Designing a nanobody against the Photosystem II reaction center Psb28 protein

Target, Psb28: MAEIQFSKGVAETVVPEVRLSKSKNGQSGMAKFYFLEPTILAKESTDDITGMYLIDDEGEIITREVKGKFINGRPTAIEATVILNSQPEWDRFMRFMERYGAENGLGFSKSE

Starting nanobody, numbered sequentially along the chain: QLQLVETGGGLVKPGGSLRLSCVVSGFIVGNYGMAWVRQAPGKELEWVSSILVKMRILYYEDSVKGRFTISTDNAKNTLYLQMSSLKPEDTAVYYCARAKKGISDDPGEFDHWGQGTQVTVSS

Here is the predicted structure of the unmutated complex.
Amino acid sequence: MAEIQFSKGVAETVVPEVRLSKSKNGQSGMAKFYFLEPTILAKESTDDITGMYLIDDEGEIITREVKGKFINGRPTAIEATVILNSQPEWDRFMRFMERYGAENGLGFSKSE
Amino acid sequence: QLQLVETGGGLVKPGGSLRLSCVVSGFIVGNYGMAWVRQAPGKELEWVSSILVKMRILYYEDSVKGRFTISTDNAKNTLYLQMSSLKPEDTAVYYCARAKKGISDDPGEFDHWGQGTQVTVSS
């Protein structure tokens, strides 16, 4: 199981674009998630956005660096940033991404 | 017959721009992790950027982030590297490569390579 939440207990169903960067020495990195028209913003009675929670069988990765993006005065997108300060954090993040891709039918399916 | 053919290299002034293309045959570019790797004369291979379209992942080495953009055009089965704000230290042969699986920043994890295209940044 792997999912993304912006409010605890509320799964986000829009798949983000993820932009990764890594330092030359490989010791640190950054992941920026961009969600266009995420489900959490489309709800008529929206729960508060308290962060971004990357949740899988190993637990969760949390960031509070979550920003709304407005187009023509309405909130249309969310950008969230995860900072990875060590190789173990990087490895843990990549395991989440692999599980998340599998749960959402992304990646390396040979049947297509 | 897998083929990766890079084009678009050339001589540019510092601050200039180039777009590199990698035309792919024998597989669908959007189904694999794809990468740009460069090598300056007398230097080791240096990973630049990777993309995995199916997972919507774009991945950049820090020194090119904000200056280079990796992308694909699935209709043309082509991988691109848009380079801007070019510096003399960007001078290298640029190779297109395919990851064995997933997305990678390690040249040892790539199984197919193009022949390269020369980029020279000089005043």
């Amino acid at each position: 199981m792997a999912e993304i939440q912006f409010s605890k207990g509320v799964a986000e169903t829009v798949v983000p674009e993820v932009r990764l960067s890594k330092s030359k020495n490989g010791q640190s990195g950054m992941a920026k998630f961009y969600f266009l028209e995420p489900t959490i913003l489309a709800k008529e009675s929206t729960d508060d956005i308290t962060g971004m929670y990357l949740i899988d069988d190993e637990g969760e990765i949390i960031t509070r660096e979550v920003k709304g993006k407005f187009i023509n005065g309405r909130p249309t997108a969310i950008e969230a940033t995860v900072i990875l300060n060590s190789q173990p954090e990087w490895d843990r993040f990549m395991r989440f991404m692999e599980r998340y891709g599998a749960e959402n039918g992304l990646g390396f399916s040979k049947s297509e | 017959q897998l083929q990766l053919v890079e084009t678009g290299g050339g001589l540019v002034k510092p601050g200039g721009s180039l777009r590199l293309s990698c035309v792919v045959s024998g597989f669908i570019v959007g189904n694999y992790g794809m990468a740009w790797v460069r090598q300056a004369p007398g230097k080791e291979l240096e990973w630049v950027s990777s993309i995995l379209v199916k997972m919507r992942i774009l991945y950049y080495e820090d020194s090119v982030k904000g200056r280079f953009t990796i992308s694909t055009d699935n209709a043309k089965n082509t991988l691109y590297l848009q380079m801007s704000s070019l510096k003399p230290e960007d001078t290298a042969v640029y190779y297109c490569a395919r990851a064995k699986k997933g997305i990678s920043d390690d040249p040892g994890e790539f199984d197919h390579w193009g022949q390269g295209t020369q980029v020279t940044v000089s005043s």

All structures and binding outcomes here come from computation, and none has been measured.

1. Does the candidate with Tyr59→Leu and Asp105→Ile retain, exceed or fall short of the predicted binding of the starting design, our first reference? Prediction: It falls far short. In the reference, CDR2 residue Tyr59 rests against target Leu20, Ser21, Lys22 and Trp90, while Asp105 in CDR3 forms a salt bridge with that same lysine. The candidate cannot be placed reliably on the target. Losing either the aromatic ring or the negative charge could be responsible.

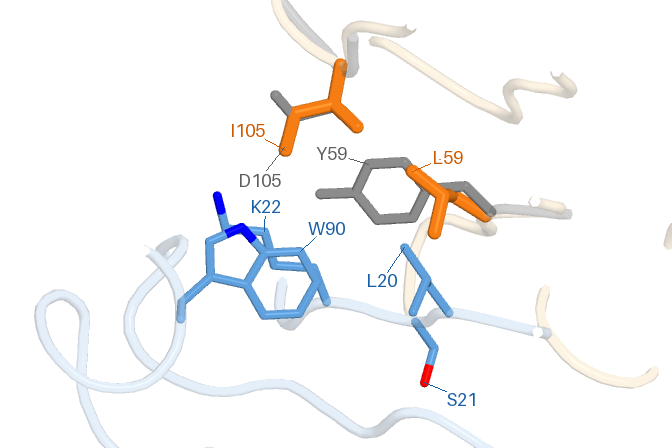
Tyr59→Leu and Asp105→Ile overlaid on the reference pose, with old side chains gray, new ones orange, and target Leu20, Ser21, Lys22 and Trp90 blue. These views use one predicted model apiece and draw its polar contacts as dashes; the discussion ignores those that don't recur across predictions.

2. What would you expect if Arg56→Tyr and Tyr59→Phe were applied to the binder? Prediction: Expect weaker binding. Arg56 in CDR2 hydrogen bonds to the backbone of target Val15, touches Pro16 and pairs its own backbone with Val18. Tyrosine lacks its charge and flexible reach, while phenylalanine at 59 keeps the ring but drops the hydroxyl. No dependable binding arrangement emerges, so the new contacts are unknown.

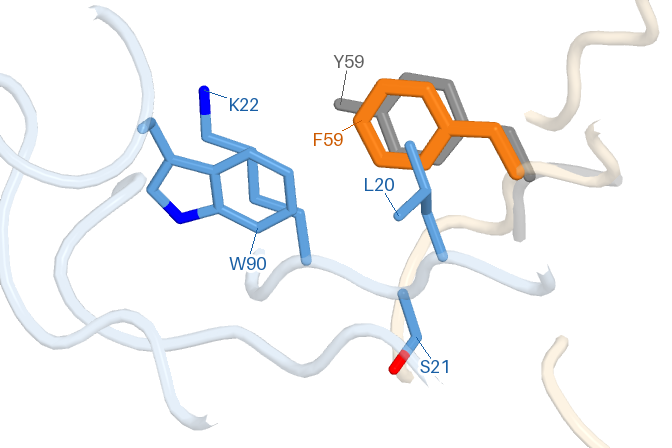
Tyr59→Phe beside target Leu20, Ser21, Lys22 and Trp90.

3. Would Asn31→Asp and Lys101→Glu strengthen how the binder grips the target? Prediction: No, they weaken the grip greatly. Asn31 in CDR1 has no stable target contact, and Lys101 in CDR3 only grazes target Phe108, yet the candidate's placement becomes uncertain. The contacts do not explain this, although the shift toward negative charge may matter.

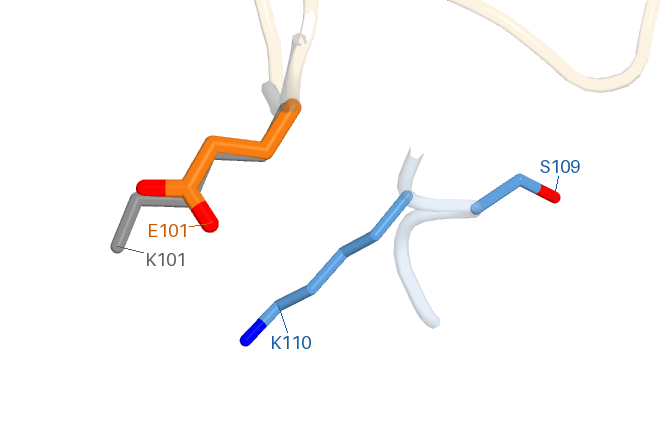
Lys101→Glu near target Ser109 and Lys110.

4. You need a binder at least as good as the reference. Does the candidate with Arg56→Ala and Lys101→Tyr clear that bar? Prediction: No, it misses by a wide margin. Alanine has no side chain capable of hydrogen bonding to target Val15, and tyrosine puts a bulky ring at the fringe of the site near target Phe108. The modelled complex is too uncertain to show what either new residue touches.

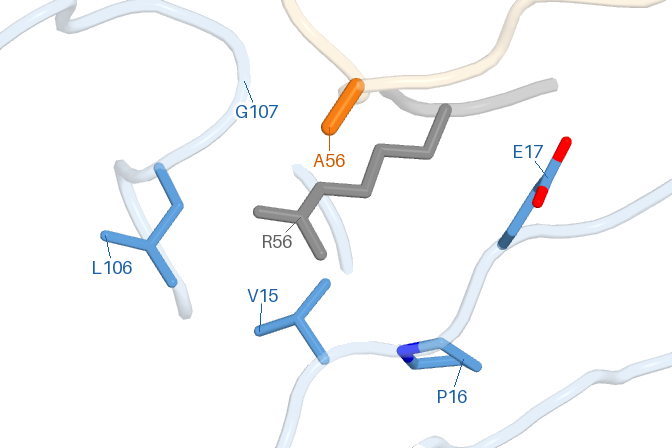
Arg56→Ala with target Val15, Pro16, Glu17, Leu106 and Gly107.

5. What do Arg56→Ile and Tyr59→Leu do to binding? Prediction: They impair it severely. Both positions lie in the binder stretch that pairs with the target strand running from Glu17 to Lys22. The replacements are hydrophobic, but offer neither arginine's polar tip nor tyrosine's broad face, which may be why no clear docking position is found.

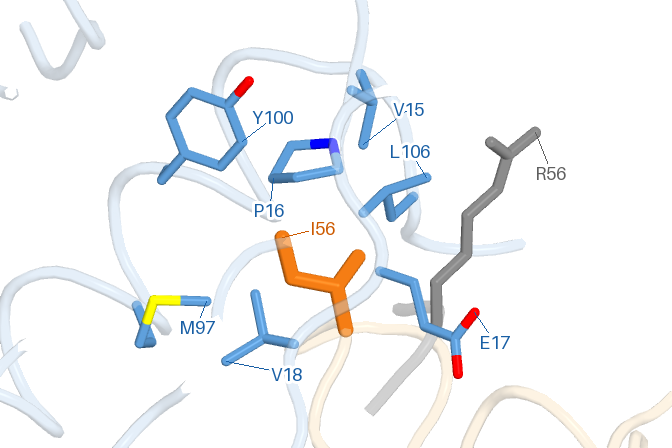
Arg56→Ile among target Val15 to Val18, Met97, Tyr100 and Leu106.

6. How do Leu52→Tyr and Tyr59→Asn look for binding? Prediction: Poor; binding deteriorates sharply. Leu52 in CDR2 sits against target Phe108. A tyrosine could in principle stack there, but the candidate yields no trustworthy structure to show it. Small, polar asparagine at 59 probably covers target Leu20 and Trp90 less well than the original ring.

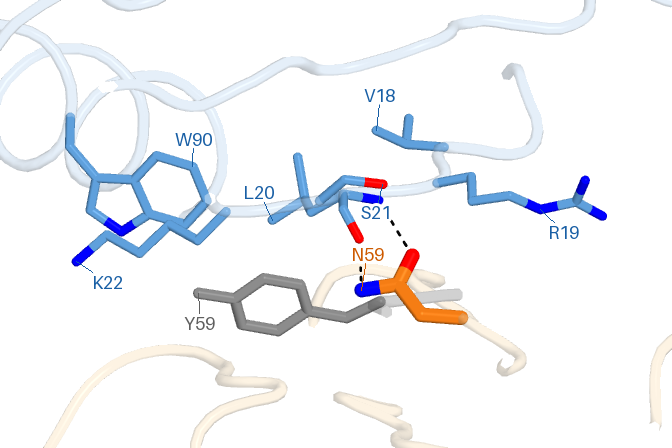
Tyr59→Asn alongside target Val18 to Lys22 and Trp90.

7. Does the candidate with Ile57→Phe and Leu58→Ile retain, exceed or fall short of the reference's binding? Prediction: It falls far short. These CDR2 neighbours have different partners: Ile57 meets target Leu20 and Met97, while Leu58 lies against Arg19 and forms backbone hydrogen bonds with Val18 and Leu20. The new contacts cannot be assigned. Phenylalanine may crowd its site, or isoleucine's branch next to the backbone may fit poorly against the target strand.

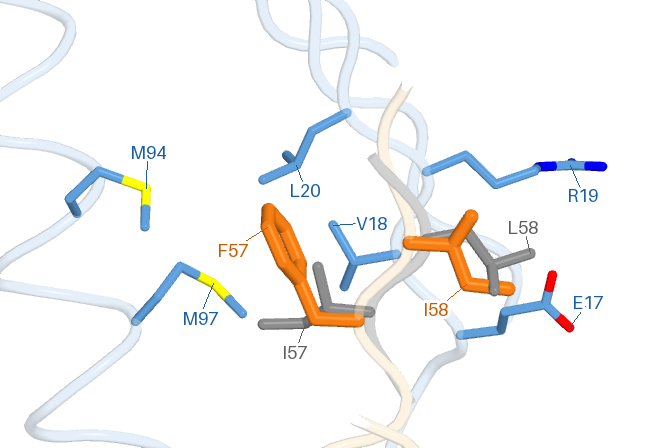
Ile57→Phe and Leu58→Ile overlaid on the reference pose, with target Glu17 to Leu20, Met94 and Met97.

8. What would you expect from applying Arg56→Ser and Ile103→Val? Prediction: Expect much weaker binding. Serine can hydrogen bond, but is probably too short to reach target Val15 as arginine does. Ile103 in CDR3 only brushes target Met94, and valine is smaller still. The candidate has no settled position on the target, and the effects of its mutations cannot be separated.

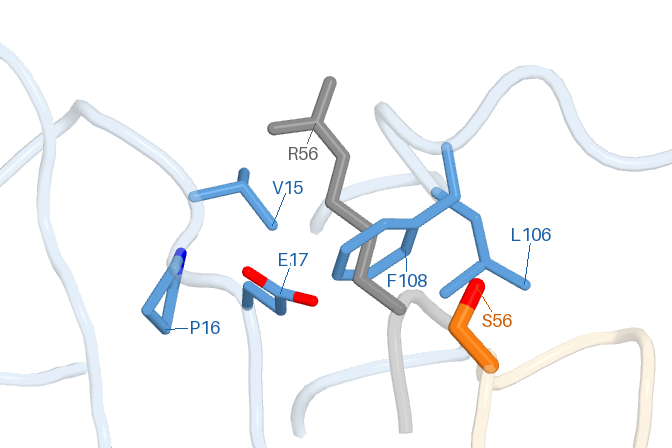
Arg56→Ser near target Val15, Pro16, Glu17, Leu106 and Phe108.

9. Would Leu58→Val and Tyr59→Phe tighten the binder's grip? Prediction: No, they loosen it considerably. Both look conservative, but valine shortens the side chain lying on target Arg19, and phenylalanine removes a hydroxyl from the ring beside target Trp90. No reliable complex forms in the model, suggesting that this stretch needs more than a general chemical resemblance.

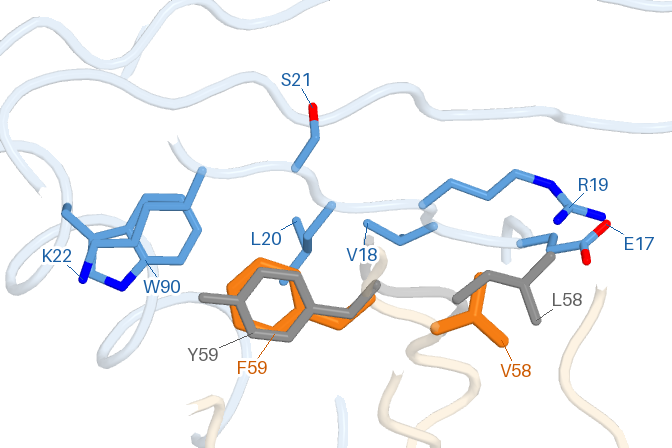
Leu58→Val and Tyr59→Phe opposite target Glu17 to Lys22 and Trp90.

10. Is the candidate with Ile57→Val and Tyr59→Asn at least as good as the reference? Prediction: No, it is far worse. The original side chains both touch target Leu20, with Ile57 also reaching Met97 and Tyr59 reaching Trp90. Shrinking both plausibly leaves this hydrophobic patch poorly covered, though the candidate's own contacts remain unresolved.

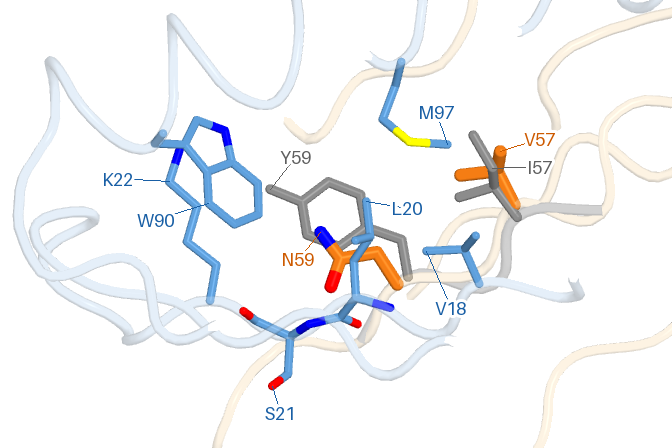
Ile57→Val and Tyr59→Asn overlaid on the reference pose, with target Val18, Leu20 to Lys22, Trp90 and Met97.

11. What effect do Leu58→Gln and Tyr59→Gly have on binding? Prediction: They impair it greatly. Glutamine puts a polar group where leucine met target Arg19, and glycine removes the whole side chain that met target Leu20 and Trp90. Glycine's flexibility may also unsettle the backbone pairing on either side. The binder is left without a well-defined placement.

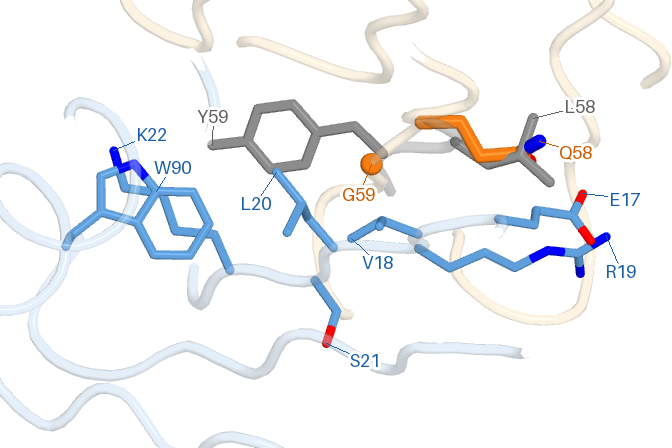
Leu58→Gln and Tyr59→Gly facing target Glu17 to Lys22 and Trp90.

12. How do Leu52→Phe and Tyr59→Thr look for binding? Prediction: Poor; binding drops steeply. Threonine generally suits strands, but is unlikely to span target Leu20, Lys22 and Trp90 as tyrosine does. The modelled arrangement is too doubtful to tell whether the new Phe52 keeps leucine's contact with target Phe108.

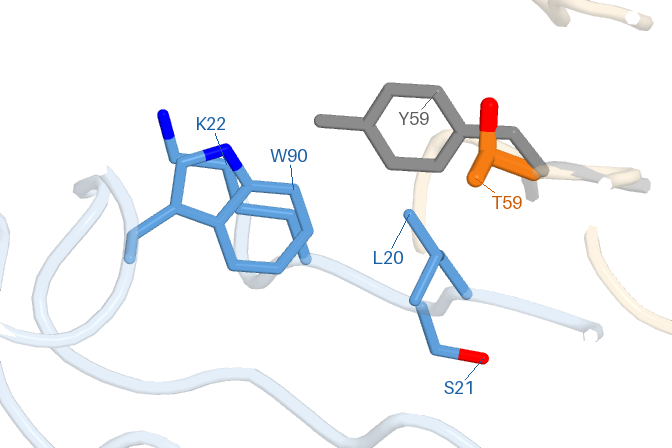
Tyr59→Thr next to target Leu20, Ser21, Lys22 and Trp90.

13. Does the candidate with Ile28→Thr and Leu58→Trp retain, exceed or fall short of the reference's binding? Prediction: It far exceeds it. Trp58 keeps the backbone hydrogen bonds to target Val18 and Leu20, and its broad ring covers Glu17 as well as Arg19. Elsewhere, the backbones of binder Ala99 and Lys100 gain hydrogen bonds to target Ser111. Position 28 in CDR1 has no lasting contact before or after, so tryptophan is the likelier contributor, although neither mutation is tested alone. Both carry forward in the new reference.

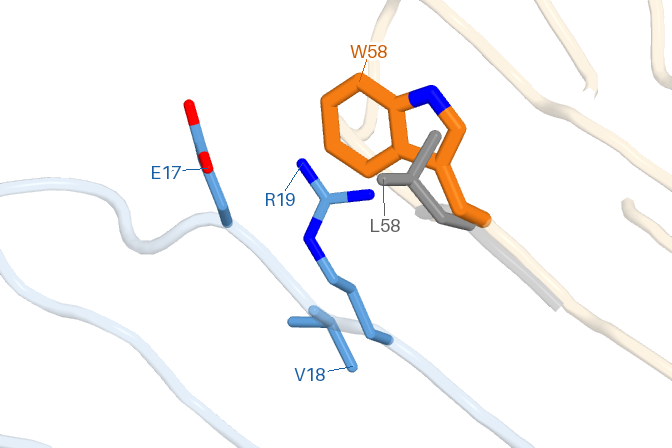
Leu58→Trp beside target Glu17, Val18 and Arg19.

14. What would you expect if Tyr32→Phe and Arg56→Asp were applied to this reference? Prediction: Expect far weaker binding. In the reference, Tyr32 in CDR1 leans on target Ser109, and Arg56 now forms a salt bridge with target Glu17 alongside its bonds to Val15 and Val18. Aspartate reverses that charge and would plausibly repel Glu17. With no credible docking for the candidate, the cost of removing the Tyr32 hydroxyl is unclear.

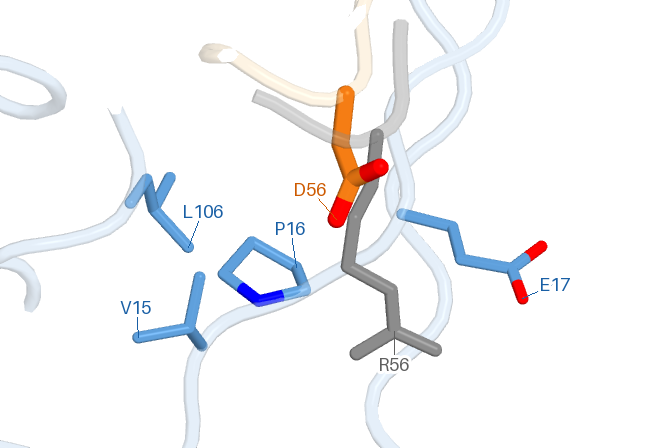
Arg56→Asp with target Val15, Pro16, Glu17 and Leu106.

15. Would Lys54→Met and Ile57→Leu strengthen the binder's hold? Prediction: No, they weaken it substantially. Lys54 in CDR2 makes only glancing contact with target Leu106 and Gly107, while Ile57 rests on target Leu20. One mutation removes a charge and the other moves a branch point. The candidate cannot be positioned with confidence, and the old contacts do little to explain so large a loss.

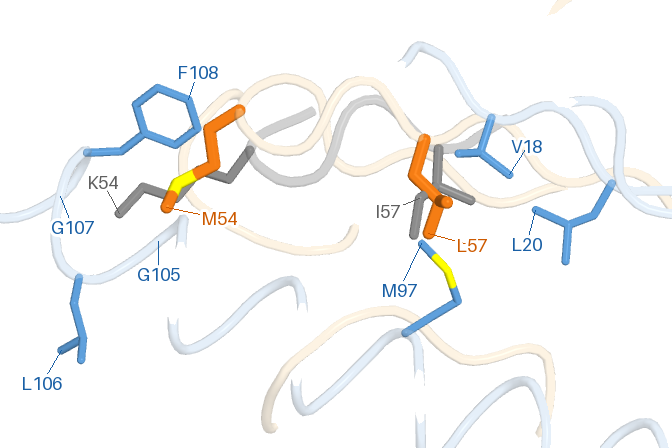
Lys54→Met and Ile57→Leu among target Val18, Leu20, Met97 and Gly105 to Phe108.

16. Does the candidate with Lys54→Arg and Arg56→Phe clear the bar set by the reference? Prediction: No, it lands far below. Position 54 stays positive, but phenylalanine at 56 can supply neither the salt bridge to target Glu17 nor the side-chain hydrogen bond to Val15. The binding geometry becomes uncertain, and an arginine two positions away does not appear to substitute.

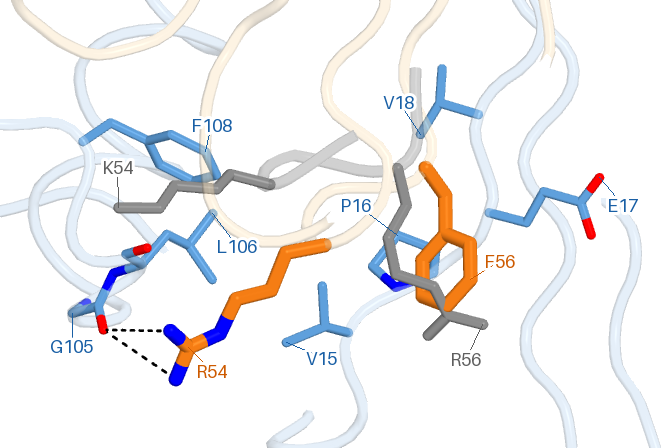
Lys54→Arg and Arg56→Phe near target Val15 to Val18, Gly105, Leu106 and Phe108.

17. What do Leu52→Asp and Met55→Leu do to binding? Prediction: They impair it heavily. In the reference, Leu52 touches target Phe108, and Met55 in CDR2 nestles among target Met97, Gly101, Leu106 and Phe108. Asp52 holds no steady contact, and Leu55 merely skims Gly101 and Leu106. Binder Tyr32 also leaves target Ser109, while Ala99 and Lys100 lose backbone hydrogen bonds to target Ser111. This nonpolar patch seems ill suited to a charge combined with a shorter, branched side chain.

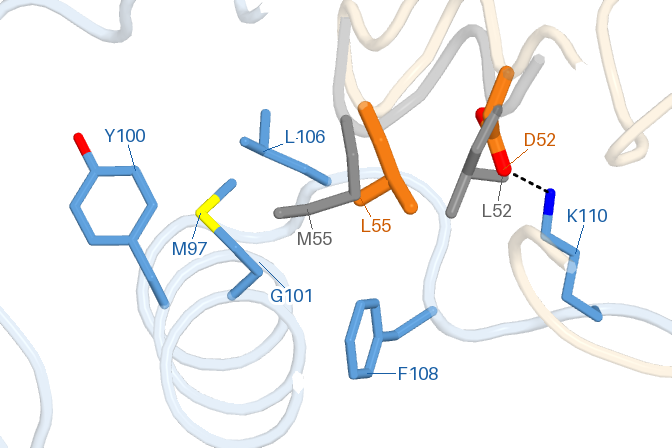
Leu52→Asp and Met55→Leu with target Met97, Tyr100, Gly101, Leu106, Phe108 and Lys110.

18. How do Ala99→Asp and Gly102→Met look for binding? Prediction: Promising; binding improves. In CDR3, Gly102 scarcely reaches target Phe108 and Ser109, whereas Met102 lies against Met97, Glu98 and Phe108. Asp99 gives up alanine's backbone hydrogen bond to target Ser111, and binder Lys100 loses part of its bonding to that serine. The added packing plausibly outweighs these losses, though the individual contributions are unknown. Both mutations join the reference.

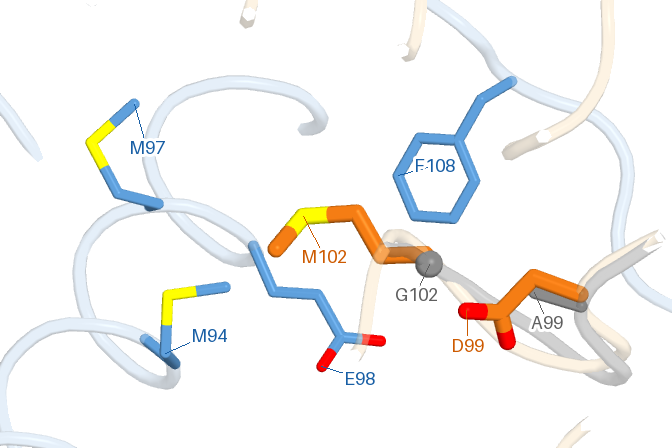
Ala99→Asp and Gly102→Met shown with target Met94, Met97, Glu98 and Phe108.

19. Does the candidate with Arg56→Leu and Tyr59→Thr retain, exceed or fall short of the updated reference's binding? Prediction: It falls far short. Tyr59 in this reference hydrogen bonds to target Trp90 as well as resting against it, and threonine is probably too short for either role. Leucine cannot replace the salt bridge from Arg56 to target Glu17. No convincing complex emerges, and the reference stands.

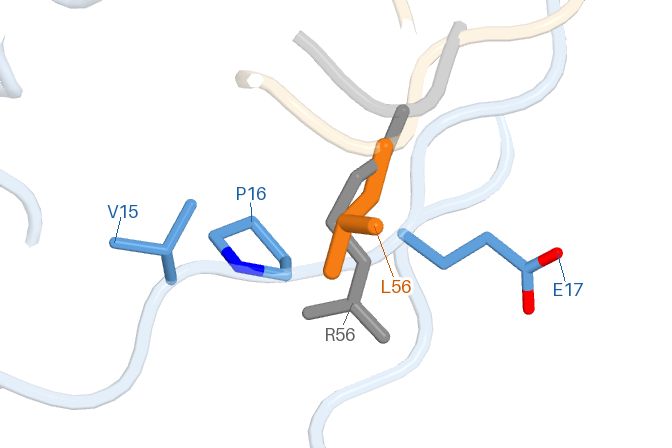
Arg56→Leu beside target Val15, Pro16 and Glu17.

The best design overall is candidate 18, which carries Ile28→Thr, Leu58→Trp, Ala99→Asp and Gly102→Met. It is predicted to bind far better than the starting nanobody, and its interface is modelled with confidence.

Final sequence: QLQLVETGGGLVKPGGSLRLSCVVSGFTVGNYGMAWVRQAPGKELEWVSSILVKMRIWYYEDSVKGRFTISTDNAKNTLYLQMSSLKPEDTAVYYCARDKKMISDDPGEFDHWGQGTQVTVSS

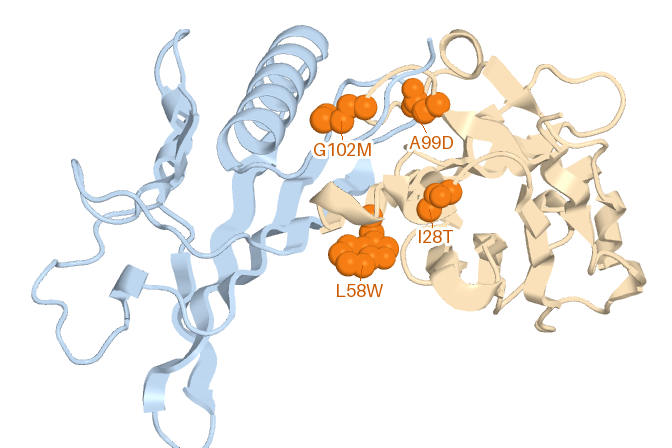
The whole final complex, with the target pale blue, the binder pale orange and the side chains that differ from the start as orange spheres.

The predictions favor a binder that runs along the edge of the target's strand, with the backbones of binder positions 56, 58, 60 and 62 bonding to target Val18, Leu20 and Lys22. Along this stretch they favor a long, positive arginine at 56 for target Val15 and Glu17, isoleucine at 57 for Leu20, a broad tryptophan at 58 over Glu17 and Arg19, and tyrosine at 59 to offer both a ring and a hydroxyl to Trp90.

They also favor hydrophobic cover for the target surface around Met97 and Phe108, supplied by binder Leu52 and the long, flexible Met55 and Met102. Polar contacts complete the modelled interface: acidic binder residues Glu46 and Asp105 pair with target Lys24 and Lys22 respectively, binder Lys65 bonds to target Ser21, and CDR1 and CDR3 reach target Ser109 and Ser111.

The predictions argue against replacing binder Arg56, Ile57, Tyr59 or Leu52, since every candidate that does so fares worse, even with conservative substitutions. Because the mutations always come in pairs, this is a recurring pattern and does not prove any one residue essential. Both predicted gains keep those residues and the strand pairing intact while placing a larger side chain where it can cover more of the target.